User: How can a small helical binder cover a long, greasy surface with charged residues along its edges? The target is a WXG100 family type VII secretion target from Actinomyces.

Target sequence: MSENPPPADSKDGKSDDGKVDNKKLIAINNILSTARTSQTNLRGWSPASGGSVETLKSGLDGIWDSPVAETLSAKMTAAVNSVDSDSGVMATIINDLGSAASQQELDPGKKVDPNEHSTEANWKIF

Starting minibinder: MSLSDSVSPASRRRARDLDRELDDLGRDIDRFRRRFPDSRDIIRTIESIYRPFATFVRAVARGFD

A model of the two together, with the target as the first chain:
Amino acid sequence: MSENPPPADSKDGKSDDGKVDNKKLIAINNILSTARTSQTNLRGWSPASGGSVETLKSGLDGIWDSPVAETLSAKMTAAVNSVDSDSGVMATIINDLGSAASQQELDPGKKVDPNEHSTEANWKIF
Amino acid sequence: MSLSDSVSPASRRRARDLDRELDDLGRDIDRFRRRFPDSRDIIRTIESIYRPFATFVRAVARGFD
């Protein structure tokens, strides 16, 4: 069976046996990399990392009798606290994406036959 | 392309909730900036937290859409 040439991104198709990159796995890993970097940056504000939500709250103390400042302080605190918990929203989403990446690595794998796994081979990467 | 089939329904709901929280947080930051325009150090600190939070939410929300 003759191999159809891939479109303009054929550099990713350099496989000895006609296999190409699993682009779905690449897309998952790109999102994971961004998400983990963002989580690390937010953890710099966590008390566990030596950062302090209390520094933000102290800066707002002089304007505490404003509902705008109180609401914002609460929401910023909640955002930082969401990264400290292994059962928090950010950790849960990152874990799900990590599981999805692991599953792709096991089946169908990092390299795929584009005729058997056309979805993975042609996944759009943003 | 969407990764919605690769994550649990709970994580999809959480990503949508975060997307709404991000929009709401952006509006609250705008209200704070208008109300206290001279609080530059506090605004800078708020943006230092908002920016990585927004990066996370946008990465995840686009991946699920």

Model: It has to fit nonpolar side chains against the target's helices while giving nearby charges a partner or access to water. All structures and binding changes here are computed predictions, not measurements.

User: In the binder's first helix, Arg14 lies against target Val89 and Thr92. In its second, Thr55 grazes target Thr34 and Ser38. Say we make R14E/T55G: gain, loss or no real change?

Model: No real change is predicted, so the start remains the working design. Glu14 keeps Val89 but loses Thr92, and Gly55 stays peripheral. Tolerating a charge reversal suggests that the arginine's charge contributes little.

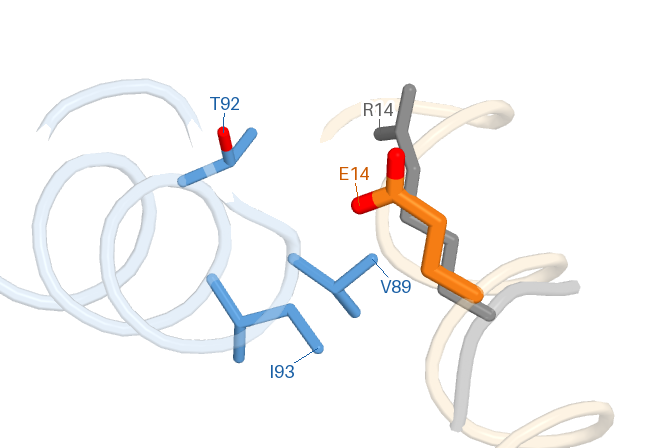
R14E beside target Val89, Thr92 and Ile93, with the old side chain gray, the new one orange and target residues blue. These views use one predicted model apiece and draw its polar contacts as dashes; some don't hold up in repeat predictions, and the text doesn't count them.

User: Binder Gly63, ending the second helix, has no steady contact. Could G63F give a tighter hold?

Model: No, the modelled hold stays similar, and glycine stays. Phe63 reaches target Ile31, but binder Val7 loses target Leu97, so the changes may cancel.

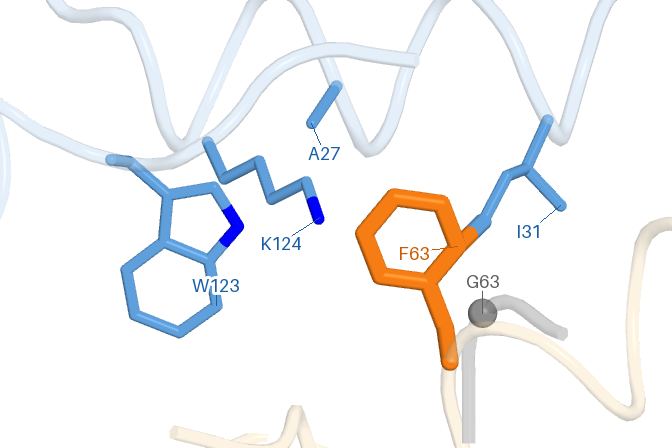
G63F with target Ala27, Ile31, Trp123 and Lys124.

User: Binder Arg14 still meets target Val89 and Thr92, and Thr45 in the second helix rests on target Trp45. Would R14L/T45A tighten or loosen the grip?

Model: Tighten it greatly, by prediction, and this becomes the working design. Leu14 adds target Ile93 to the old contacts, while Ala45 touches target Trp45 and Leu56. Both mutations put nonpolar side chains against nonpolar patches, which plausibly lowers the cost of shedding water. Neither can take the credit alone.

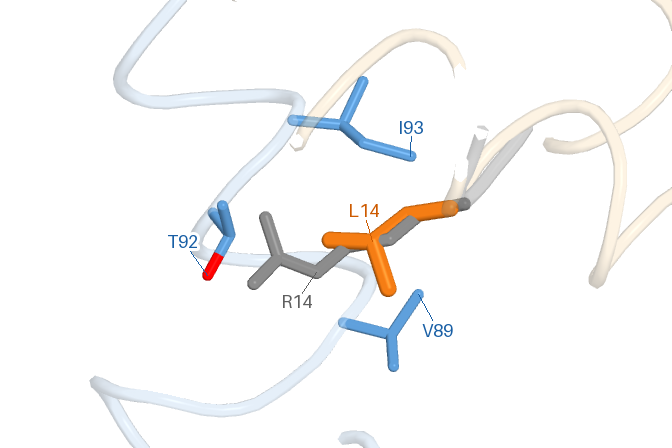
R14L with target Val89, Thr92 and Ile93.

User: Binder Ala45 now sits against target Trp45 and Leu56, and Ala59, farther along its helix, against target Thr34. Is A45W/A59M likely to hurt the interaction?

Model: Yes, it likely hurts badly, and both alanines stay. The variant has no reliably predicted binding arrangement, so its contacts are unknown. Crowding by either larger side chain is a possible cause.

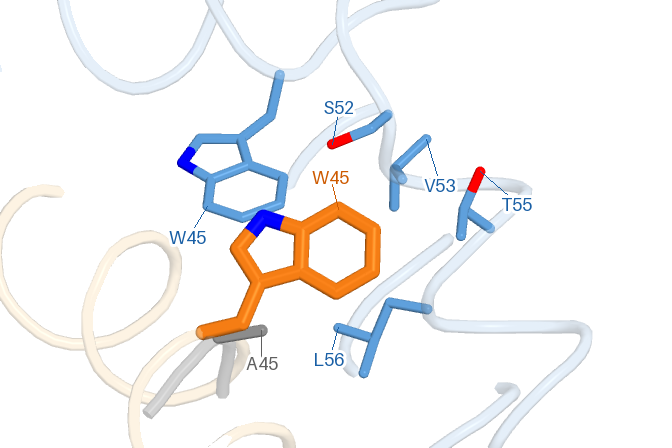
A45W, laid onto the earlier design's pose, with target Trp45, Ser52, Val53, Thr55 and Leu56.

User: Binder Leu14 covers target Val89, Thr92 and Ile93, while Ile49 in the second helix meets target Trp45, Met76 and Val80. Would L14Y/I49F be a downgrade?

Model: No, essentially a lateral move in the predictions, and it is not adopted. Tyr14 keeps the same partners, and Phe49 adds target Leu42 and Ala79. The rings seem to fit, but broader contact brings no evident benefit.

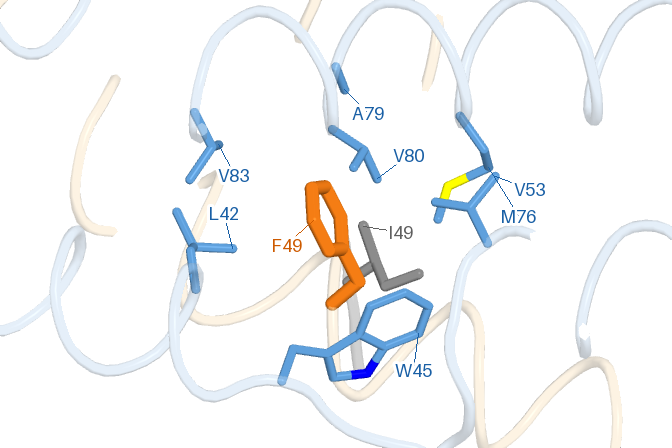
I49F with target Leu42, Trp45, Val53, Met76, Ala79, Val80 and Val83.

User: Binder Leu18, a turn beyond Leu14, touches target Val89. With L18G, should we expect improvement?

Model: No, expect a decline, so leucine stays. Gly18 has no steady contact, and binder Leu3 and Val7 lose target Lys24 and Leu97, respectively. Glycine removes nonpolar surface and makes helices more flexible, and either effect could matter.

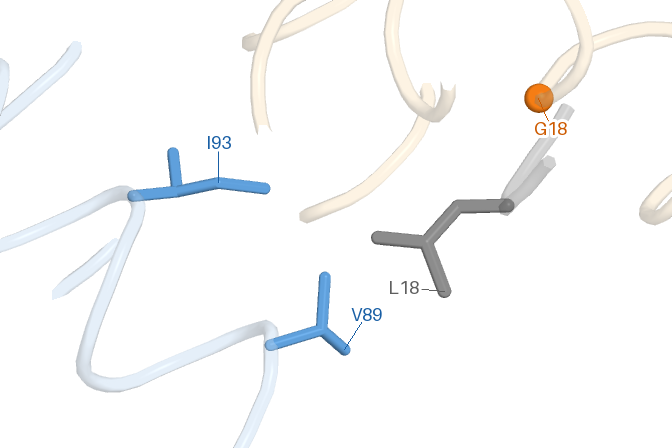
L18G with target Val89 and Ile93.

User: In the binder's second helix, Phe53 lies on target Met90, and Thr55 skims target Thr34 and Ser38. Say we make F53Y/T55D: gain, loss or no real change?

Model: A predicted loss, and the pair is dropped. Tyr53 keeps Met90 and adds target Leu42 and Ala79, while Asp55 remains marginal. Burying a hydroxyl among greasy residues may be costly, but the aspartate, a poor helix former, could also be responsible.

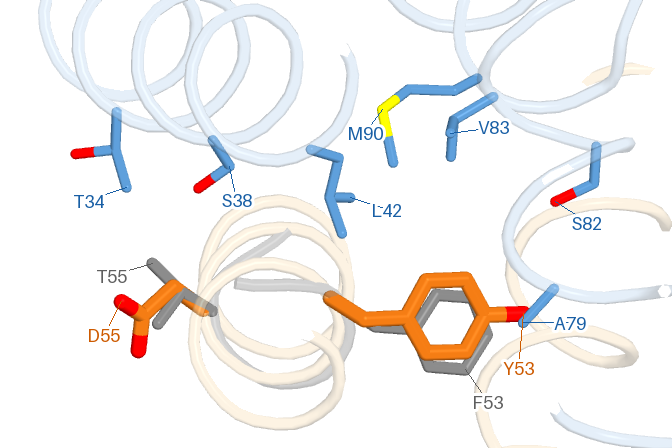
F53Y/T55D with target Thr34, Ser38, Leu42, Ala79, Ser82, Val83 and Met90.

User: Val7, in the binder's opening loop, contacts target Asp96 and Leu97. Could V7I give a tighter hold?

Model: No, the computed hold stays similar, and valine is retained. Ile7 meets the same residues, so its extra carbon apparently finds little more to cover.

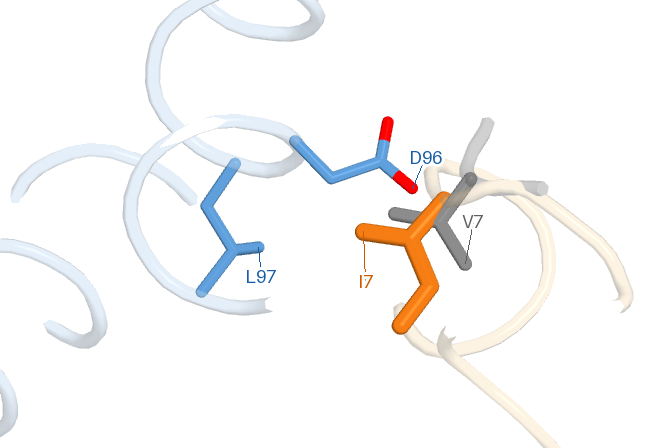
V7I with target Asp96 and Leu97.

User: Leu3, in that loop, touches target Lys24, Ile28 and Trp123. Asp28, in the binder's first helix, touches target Leu72 and forms a salt bridge with Lys75. Would L3Q/D28E tighten or loosen the grip?

Model: Loosen it sharply, the predictions say, so neither is kept. Gln3 leaves leucine's patch and only brushes target Lys124. Glu28 lies against target Thr71 and Lys75 without the salt bridge, suggesting that the right charge also needs the right reach. Either loss could drive the decline.

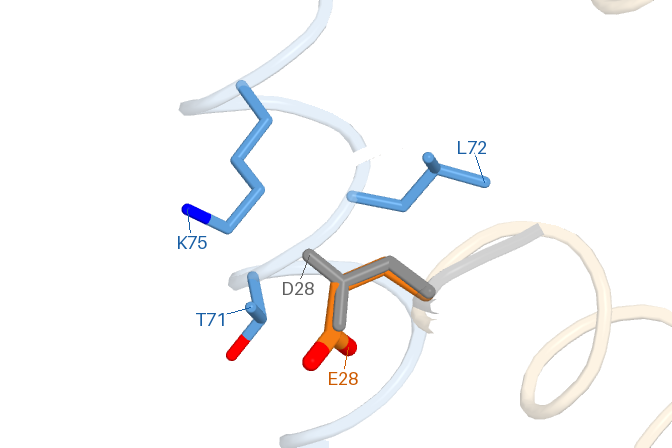
D28E with target Thr71, Leu72 and Lys75.

User: Binder Asp28 still contacts target Leu72 and Lys75, and binder Thr55 grazes target Thr34 and Ser38. Is D28V/T55Y likely to hurt the interaction?

Model: Yes, it likely hurts, and the working design stands. Val28 meets target Thr71, Leu72 and Lys75 but cannot pair with a charge, while Tyr55 finds no firm contact. The missing salt bridge is again a suspect, though the second mutation prevents a clean attribution.

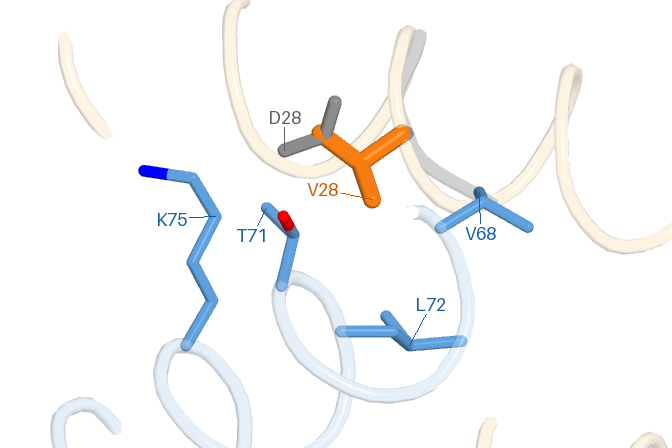
D28V with target Val68, Thr71, Leu72 and Lys75.

User: Ser48, in the binder's second helix, rests on target Trp45. Would S48W be a downgrade?

Model: Yes, a large predicted downgrade, so serine stays. Trp48 gains no partner beyond target Trp45, and binder Asp28 loses target Leu72. The bulky ring may shift how the helices sit.

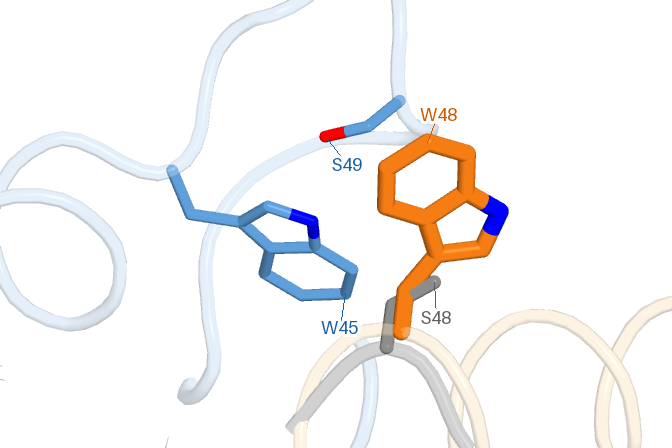
S48W with target Trp45 and Ser49.

User: Arg35, late in the binder's first helix, has no steady target contact. With R35A, should we expect improvement?

Model: No, expect a steep decline, and arginine stays. Ala35 makes no steady contact either, so direct contacts do not explain this. Binder Asp28 loses target Leu72 and binder Ala45 loses target Leu56, hinting at an indirect effect on the fit.

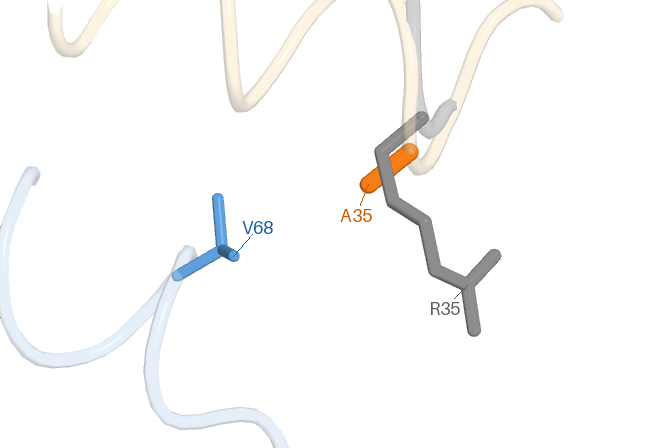
R35A with target Val68.

User: Arg31, in the binder's first helix, brushes target Val68, and binder Ile49 meets target Trp45, Met76 and Val80. Say we make R31L/I49V: gain, loss or no real change?

Model: A large predicted loss, and both are discarded. Leu31 settles against Val68, but Val49 no longer reaches Val80. Since phenylalanine was tolerated at 49 in another pair, valine may be too small, although the leucine could share the blame.

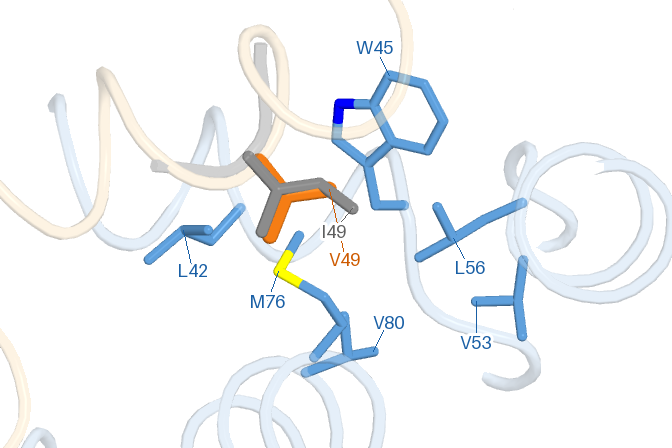
I49V with target Leu42, Trp45, Val53, Leu56, Met76 and Val80.

User: In the working design, binder Gly63 only skims target Ile31 and Phe126. Could G63I give a tighter hold?

Model: Yes, a tighter predicted hold, and it joins the working design. Ile63 packs against target Leu97, while binder Arg62 moves onto target Ile31 and binder Thr55 onto target Ser38. Isoleucine seems to reach a nonpolar spot that phenylalanine missed, though that comparison spans different working designs.

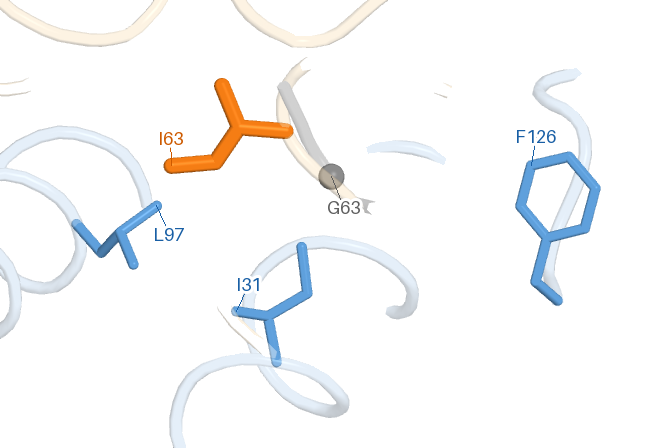
G63I with target Ile31, Leu97 and Phe126.

User: Binder Arg35 still lacks a steady partner. Would R35L tighten or loosen the grip?

Model: Neither, by prediction, so arginine remains. Leu35 just brushes target Val68, and the other contacts hold. Set beside the earlier alanine result, this suggests that side-chain size matters more here than charge.

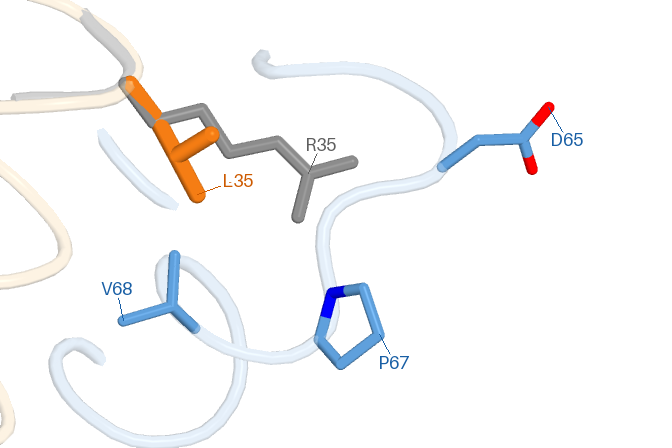
R35L with target Asp65, Pro67 and Val68.

User: Binder Ile63 sits against target Leu97. Is I63V likely to hurt the interaction?

Model: Yes, it likely hurts, and isoleucine stays. Val63 only grazes target Ile31 and Leu97, and binder Asp28 and Ala45 again lose their target leucines. Being one carbon shorter apparently leaves valine unable to pack properly.

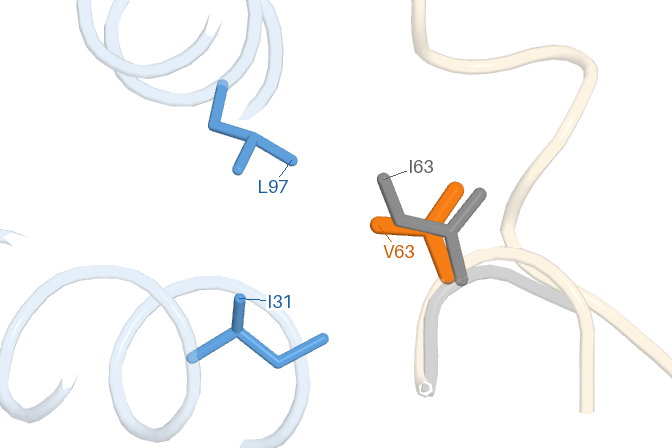
I63V with target Ile31 and Leu97.

User: Which design comes out best overall?

Model: R14L/T45A/G63I, which is predicted to bind far better than the start, with a confidently modelled interface.

Final sequence: MSLSDSVSPASRRLARDLDRELDDLGRDIDRFRRRFPDSRDIIRAIESIYRPFATFVRAVARIFD

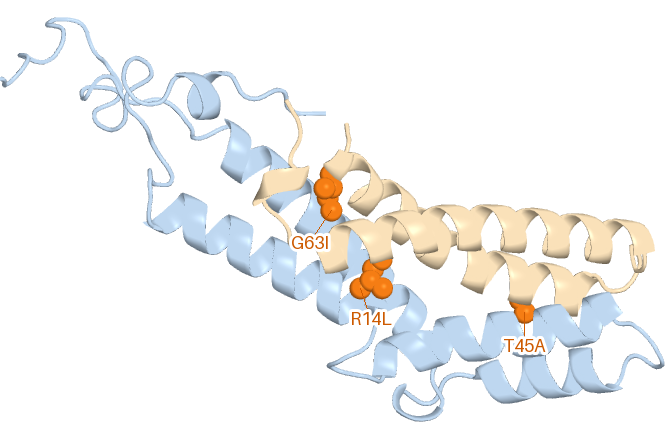
The whole final complex, with the target pale blue, the binder pale orange and side chains that differ from the start as orange spheres.

User: What does this target want from a binder?

Model: The predictions favor a long nonpolar face with carefully sized side chains. Binder Leu14 and Leu18 cover the area around target Val89, Ile49 meets the patch containing target Met76 and Val80, Ile63 reaches target Leu97, and Leu3 lies by target Ile28 and Trp123. Binder Phe32, Phe53 and Phe56 add aromatic packing, though they are never varied alone.

Beside target Trp45, the predictions favor small residues, namely binder Ala45 and Ser48. At the edges, the favored design keeps binder Asp28 paired with target Lys75, and binder Ser8 and Ser11 hydrogen-bonded to target Asp96.

They argue against tryptophan at binder position 48, glycine at 18, valine at 63 and alanine at 35, even though that last position hardly meets the target. Less certainly, because these mutations come in pairs, they discourage bulk at 45 or 59, polar groups at 3 or 53, a shorter side chain at 49 and replacing Asp28.